# Shaping a minibinder against YtrA

The starting design is a 64-residue minibinder with three helices, modelled against the bacterial HTH-type transcriptional repressor YtrA.

Target sequence: MQIQLSEADGTPYYQQVVNQVKFLVASGRLQPHDQLPSVRGLAQQLTITPNTVARAYRELEAEGVVISRRGSGVYISDGVSPLSSKEKRRILNERMDALLTESRQLGVDEQTLLKLLHERSQKFDAHTLEVEP

Starting binder sequence: SLAEYYIRQAEAVFKKMDTATPKEVPGLMDELGVLVDKAIAAGGYTEEEKKKIKFLKFMSEPDQ

Computed backbone of the complex, before any changes:
């Protein structure tokens, strides 16, 4: 499971984990019955505390996205639907608003930002997250 | 050594989180924090043990 956390986001890490798990479900990268990493495993992978991961997993369980099975782990619920277009747009727009604010502060115009987006998209599609950004 | 004993106990608690439910994690985190603090208080640890303590201390911190 590939998750990217941002310190500059201003969003608590547990919320970032929640949002990205929902994104992976929406994109089809996580499917019903898929097992998520353990609380310990994800905490080590992301270099965040187990309490942060546990909070994220409890939030996802409360929303019906995941289920916990005692002694076995945490799984994607078989009742998940892909996120609605509205919810996907809401998640992406929050990130776009932050990006636009920072771009303005850096003096980067919209045309340059679009060029960067295309360049980053090409690198991301060609390589995994473990390859140089 | 006393520090080594507490480090080993802390590592065992952290490993239990491999099979813990999200609901069980806060109790294990409290236990981890106590053991890490005892390891620090014991002192006399090697450079390798220092690295383990630093990692376990970070992992024992509250959520963000």
């Amino acid at each position: 499971m590939q998750i990217q956390l941002s310190e500059a986001d201003g969003t608590p890490y547990y919320q970032q984990v929640v949002n990205q798990v929902k994104f992976l479900v929406a994109s089809g990268r996580l499917q019903p019955h898929d097992q998520l990493p353990s609380v310990r495993g994800l905490a080590q992978q992301l270099t965040i505390t187990p309490n942060t991961v546990a909070r994220a997993y409890r939030e996802l369980e409360a929303e019906g996205v995941v289920i916990s099975r005692r002694g076995s782990g945490v799984y994607i619920s078989d009742g998940v639907s892909p996120l609605s277009s509205k919810e996907k747009r809401r998640i992406l727009n929050e990130r776009m608003d932050a990006l636009l604010t920072e771009s303005r502060q850096l003096g980067v115009d919209e045309q340059t930002l679009l060029k960067l987006l295309h360049e980053r998209s090409q690198k991301f599609d060609a390589h995994t997250l473990e390859v140089e950004p | 050594s006393l520090a080594e004993y507490y480090i080993r106990q802390a590592e065992a608690v952290f490993k239990k989180m491999d099979t813990a439910t999200p609901k069980e994690v806060p109790g294990l985190m409290d236990e981890l924090g106590v053991l890490v603090d005892k390891a620090i208080a014991a002192g006399g640890y090697t450079e390798e043990e220092k690295k383990k303590i630093k990692f376990l201390k970070f992992m024992s911190e509250p959520d963000q």

The binder's first helix gathers Phe14, Met17 and Asp18 around target Arg40. Its second helix sets Pro22 against target Tyr57 and Arg58, and Val25 and Met29 against target Pro50. The third brings Phe55, Phe58 and Met59 to the target stretch from Ala43 to Pro50, and in the binder's tail Asp63 forms a salt bridge with target Arg55.

All structures and binding effects here are computed rather than measured. Each variant adds a pair of binder mutations to the current lead, the best design so far, so neither mutation's effect is seen alone.

## The surface around target Pro50

For the F14D and V25M variant, the interface is predicted to bind worse than that of the starting design. Binder Phe14 originally lies against target Arg40 and Gln44, while Val25 sits among target Val39, Pro50 and Ala54. The variant cannot be placed reliably, so its contacts are unknown. Losing an aromatic surface or crowding a small nonpolar site could each be responsible, and neither mutation is kept.

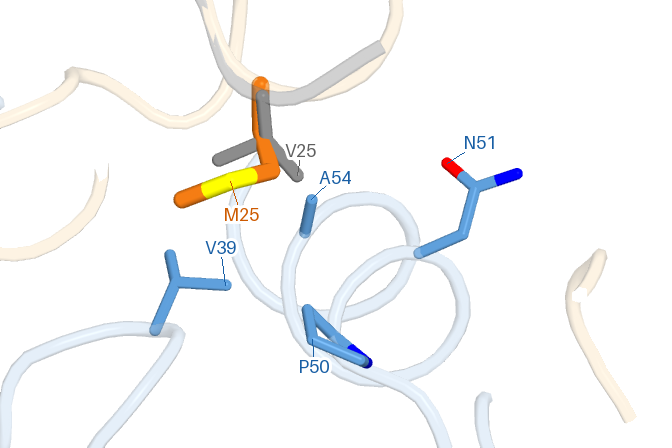
V25M is shown by target Val39, Pro50 and Ala54, with the old side chain gray, the new one orange and target residues blue. These views use one predicted model apiece and draw its polar contacts as dashes; a bond that most other predictions lack is treated as absent in the text.

With V25N and M59L in place, predicted binding is far weaker than for the current lead. In the lead, binder Val25 and Met59 both meet target Pro50, and the methionine also reaches target Ala43 and Gln44. No dependable arrangement emerges for the variant. Asparagine may be too polar for the valine's surroundings, and branched leucine may lack methionine's reach.

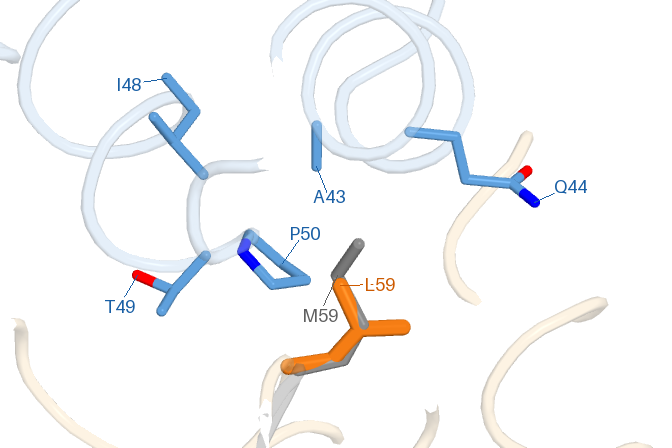
M59L is overlaid on the earlier design's pose near target Ala43, Gln44 and Pro50.

For the F55N and P62L variant, the computed strength of binding shrinks. Binder Phe55 rests on target Gln44 in the lead, whereas Pro62, in the tail, only grazes target Thr49. The variant's position is uncertain. Still, proline restricts the backbone, so replacing it might loosen the tail even where it makes little contact.

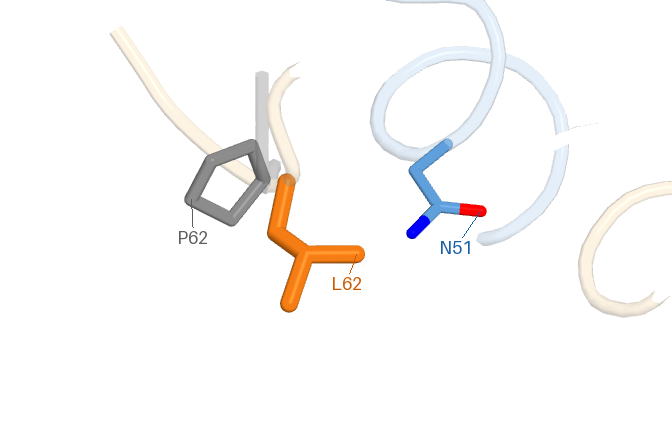
P62L appears beside target Asn51.

In the F55M and M59S variant, modelled recognition of the target is far poorer. Both mutations alter third-helix residues that lie against target Gln44, and the resulting complex is too uncertain to read. Serine is short and polar, so it probably cannot cover the surface that methionine spans. The starting design remains the current lead.

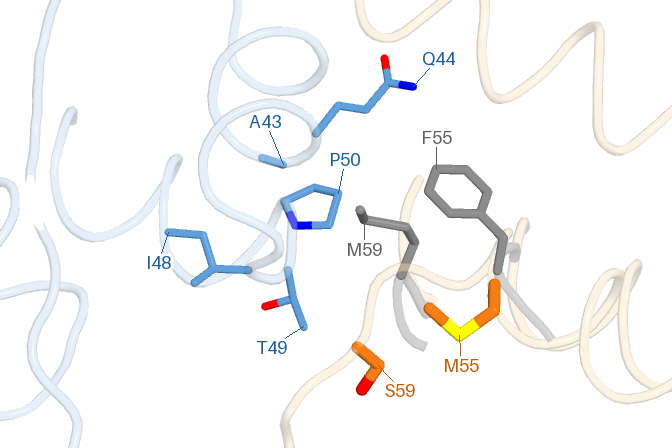
M59S and F55M are laid onto the earlier design's pose by target Ala43, Gln44 and Pro50.

## The second helix and the loops

The predicted verdict on K23D with E61Q is beneficial. Binder Lys23 has no consistent target partner, while Asp23 just reaches target Arg58. In the tail, Glu61 skims target Thr49, and Gln61 skims target Asn51 as well. Such light contacts explain little, although exchanging a positive charge for a negative one near an arginine could help electrostatically. Both mutations are carried forward.

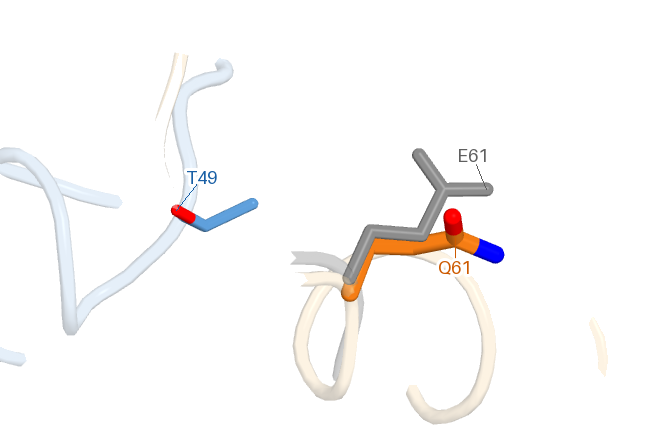
E61Q is drawn next to target Thr49.

For the A20P and M29A variant, the interface is predicted to bind far better. Binder Ala20 brushes target Val39, but Pro20 holds no steady contact. Met29 presses on target Pro50 and Asn51, while Ala29 hardly reaches the latter.

The gains appear elsewhere. Binder Met17 and Thr19 form backbone-to-backbone hydrogen bonds with target Arg40 and Gly71, respectively, and binder Phe58 now meets target Thr49. A stiffer loop, less bulk on the second helix, or both may let the binder settle more snugly. This variant becomes the current lead.

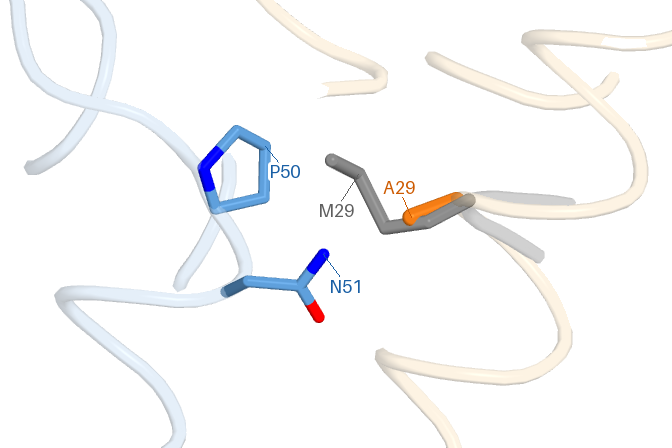
M29A is shown with target Pro50 and Asn51.

With D18Y and Q61K in place, binding is expected to be far weaker than for the current lead. Binder Asp18 has a hydrogen bond to target Ser38 and a salt bridge with target Arg40, while the backbone of Gln61 now bonds to target Asn51. The variant yields no trustworthy placement. Neutral tyrosine cannot replace the salt bridge, however, which is a plausible cost. The pair is dropped.

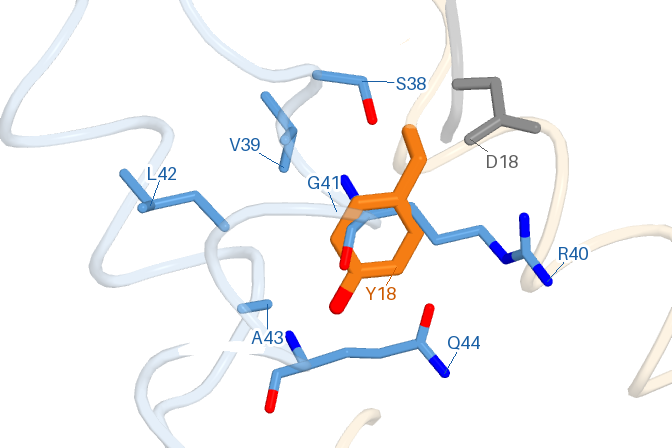
D18Y is superimposed on the earlier design's pose near target Ser38, Arg40 and Gly41.

For the P22L and Q64N variant, the predicted strength of binding grows. Binder Leu22 keeps proline's contacts with target Tyr57 and Arg58, gives up target Ala54 and Val74, and bonds to the arginine through its backbone. Asn64 leaves target Tyr13 and nestles against target Thr49, retaining hydrogen bonds to that residue and to target Thr52.

Binder Pro20 also comes to rest on target Val39, while Thr19 and Thr21 lose their contacts with target Ser68, Arg70 and Gly71. With losses alongside gains, the contacts give no clear explanation. Both mutations join the current lead.

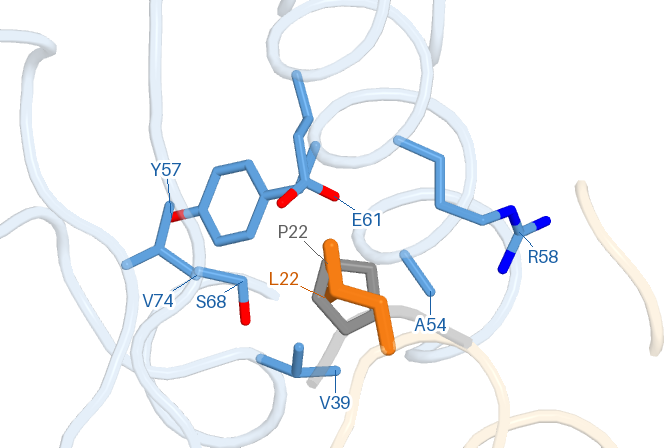
P22L is shown among target Ala54, Tyr57, Arg58 and Val74.

## Nonpolar patches and the flanking arginines

In the M59G and D63E variant, computed recognition is far poorer. Binder Gly59 retains only a trace of contact with target Pro50, abandoning target Ala43 and Gln44. Glu63 preserves the salt bridge with target Arg55 but loses aspartate's packing and hydrogen bond with target Thr52. Glycine probably leaves a gap and may destabilize the helix, while the longer acid may fit less precisely. The lead is unchanged.

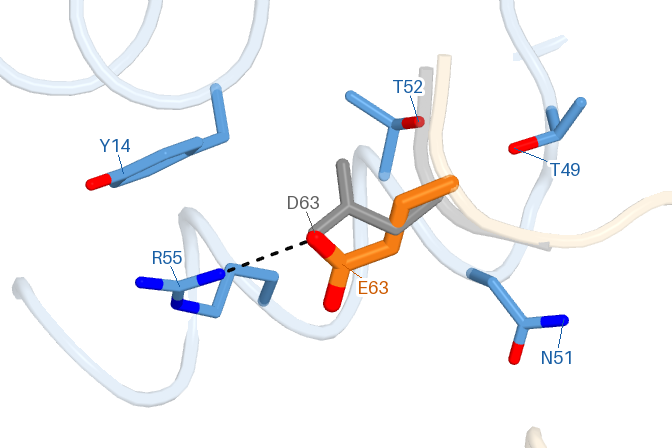
D63E appears with target Asn51, Thr52 and Arg55.

The modelled verdict on L22Y with A29Q is strongly detrimental. Binder Tyr22 adds target Glu61, Ser68 and Val74 to leucine's partners. Gln29, unlike alanine, lies firmly against target Asn51 and hydrogen-bonds to its backbone. Yet binder Pro20, Phe58 and Met59 lose target Val39, Thr49 and Gln44, respectively. The larger side chains may win local contacts by shifting the rest of the binder, and they are not retained.

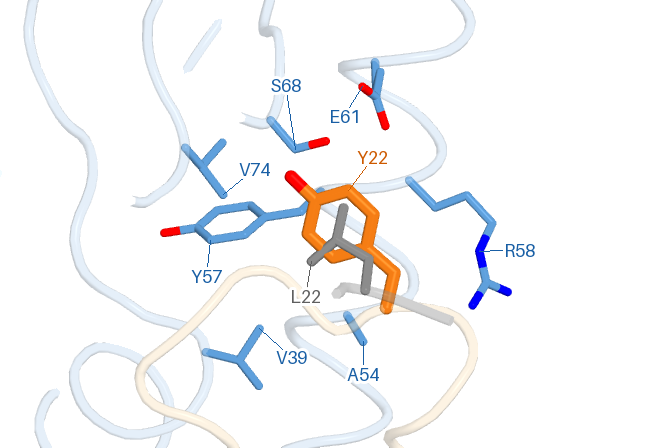
L22Y is drawn among target Tyr57, Arg58, Glu61, Ser68 and Val74.

For the P20I and M59N variant, the interface is predicted to bind far worse. Binder Ile20 loses proline's hold on target Val39, and Asn59 keeps only target Pro50 from methionine's footprint. The backbone bond between binder Met17 and target Arg40 also disappears, though Thr21 regains target Arg70. A looser loop and poorer nonpolar coverage could both contribute, and the current lead stands.

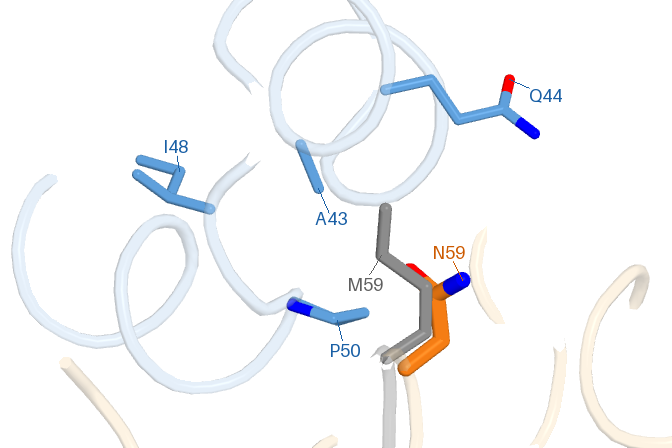
M59N is shown by target Ala43, Gln44, Ile48 and Pro50.

With D18Y and F55L in place, computed binding is far weaker than for the current lead. Binder Tyr18 still lies against target Ser38 and Arg40, but without aspartate's hydrogen bond or salt bridge. Leu55 scarcely reaches target Gln44, where phenylalanine packed. Both variants containing Tyr18 fare badly, suggesting that touching this site is no substitute for matching its charge. Neither mutation is kept.

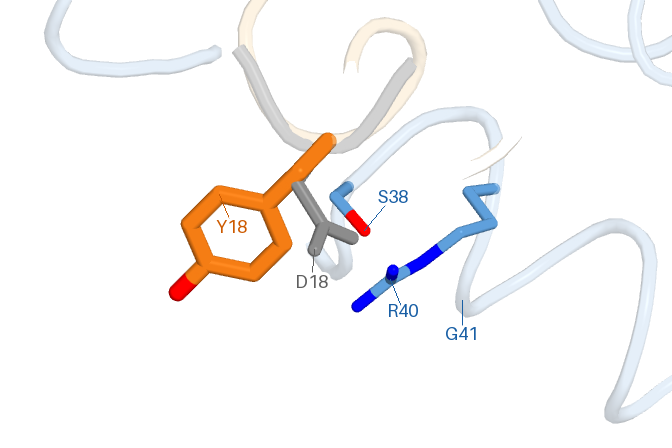
D18Y appears beside target Ser38, Arg40 and Gly41.

For the V25K and D63N variant, the expected strength of binding shrinks sharply. Lysine puts a long, charged side chain where binder Val25 faces nonpolar target Val39, Pro50 and Ala54. Asparagine removes the charge that pairs binder Asp63 with target Arg55. Either could be costly, but without a reliable model of the complex this remains chemical inference. The variant is set aside.

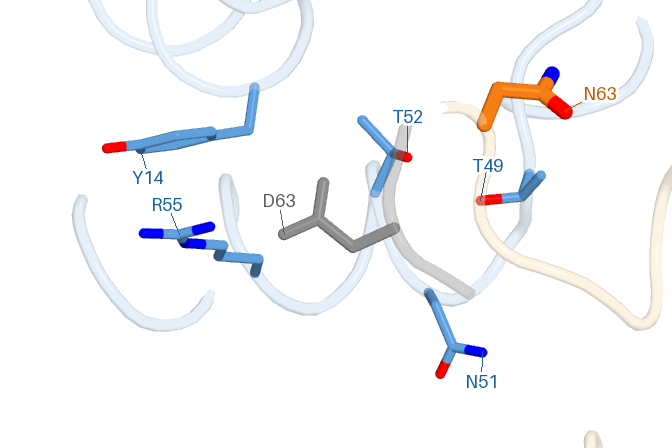
D63N is overlaid on the earlier design's pose near target Asn51, Thr52 and Arg55.

## Around target Arg40, Tyr57 and Asn51

In the M17W and D18Q variant, predicted recognition is far poorer. Binder Trp17 still meets target Pro50 but loses methionine's packing and backbone bond with target Arg40. Gln18 makes only glancing contact with aspartate's partners, target Ser38 and Arg40, and binder Phe14 slips off target Gln44. The weakened grip around the arginine is a likely cause. The lead stays as it is.

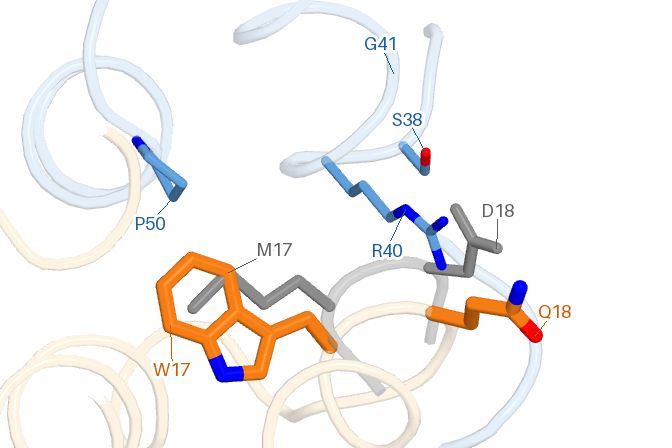
M17W and D18Q are shown with target Ser38, Arg40 and Pro50.

The computed verdict on L22N with F58I is heavily detrimental. Binder Asn22 touches target Ala54 in place of target Tyr57 and Arg58. Phe58 spreads across the target loop of Thr47, Ile48 and Thr49, whereas Ile58 merely brushes the last of these. Both positions seem to need enough nonpolar surface to reach their partners, and the pair is discarded.

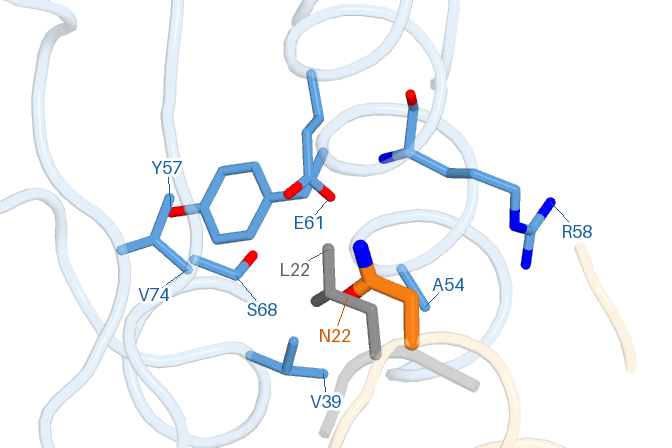
L22N is drawn near target Ala54, Tyr57 and Arg58.

For the F14Y and L22P variant, the interface is predicted to bind worse. Binder Tyr14 keeps phenylalanine's contacts and adds a hydrogen bond to target Gln44. The restored Pro22 recovers target Ala54 and Val74 but lacks the backbone bond to target Arg58. The adjoining binder loop returns to target Arg70 and Gly71, leaving target Val39. This reverses much of the rearrangement seen with P22L and hints that leucine is preferable, though tyrosine may carry its own cost. The current lead holds.

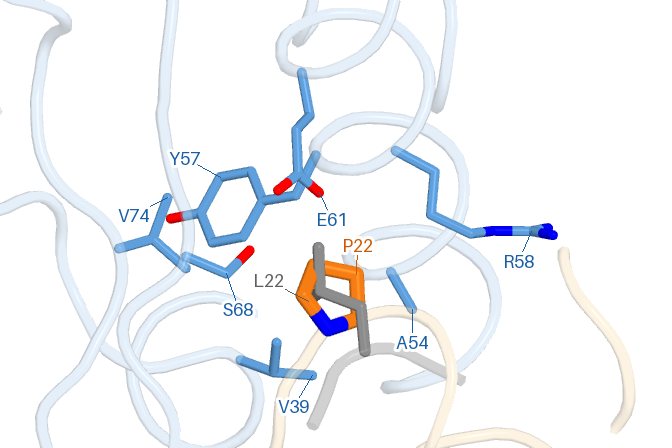
L22P appears among target Ala54, Tyr57, Arg58 and Val74.

With A29N and D63N in place, modelled binding is weaker than for the current lead. Binder Asn29 contacts target Asn51 more fully than alanine does. Asn63 hydrogen-bonds to the backbone of target Thr52 but forfeits the salt bridge with target Arg55. Binder Gln61 and Pro62 lose backbone bonds to target Asn51 and Thr49, and Phe58 also leaves that threonine. Added bulk, lost charge or both may unseat the tail, and neither mutation is adopted.

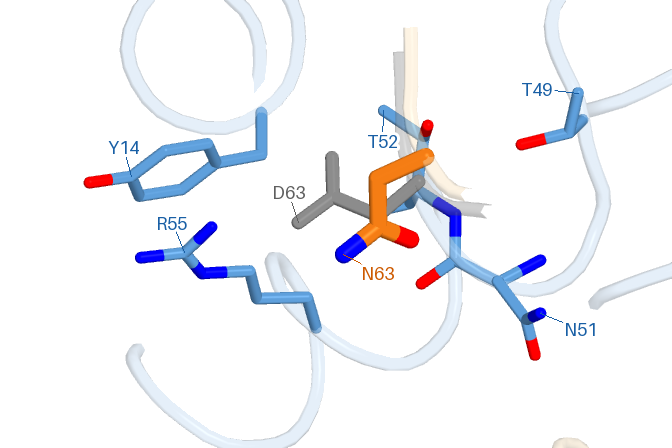
D63N is shown beside target Thr49, Asn51, Thr52 and Arg55.

## The whole interface

The best design carries A20P, P22L, K23D, M29A, E61Q and Q64N. Its interface is modelled with confidence, and it is predicted to bind far better than the starting design.

Final binder sequence: SLAEYYIRQAEAVFKKMDTPTLDEVPGLADELGVLVDKAIAAGGYTEEEKKKIKFLKFMSQPDN

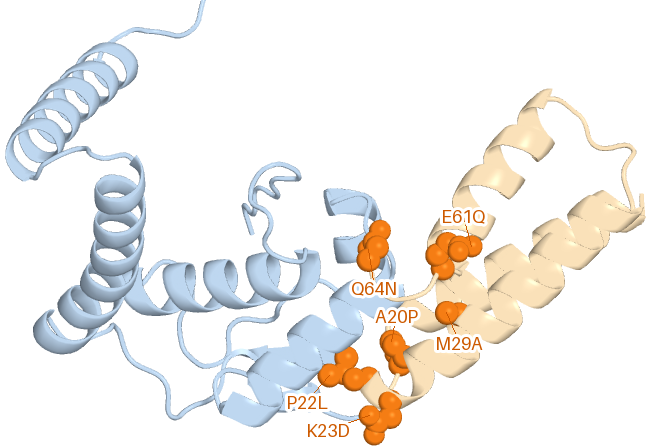
The final complex shows the target in pale blue and the binder in pale orange, with side chains that differ from the start as orange spheres.

As far as paired mutations can show, the predictions favor a nonpolar center flanked by short acidic side chains. On the binder, compact Val25 and flexible Met59 surround target Pro50, supported by Met17 and the aromatic rings of Phe14, Phe55 and Phe58. Binder Asp18 and Asp63 pair with target Arg40 and Arg55, and each also hydrogen-bonds to a nearby polar residue.

Around that center, the predictions favor a binder with proline at 20, leucine at 22, an acid at 23, a small side chain at 29, and neutral amides at 61 and 64. They argue against neutralizing Asp18 or Asp63, shortening Met59, putting a long or polar residue at 25, and adding bulk that gains local contacts at the expense of the wider fit.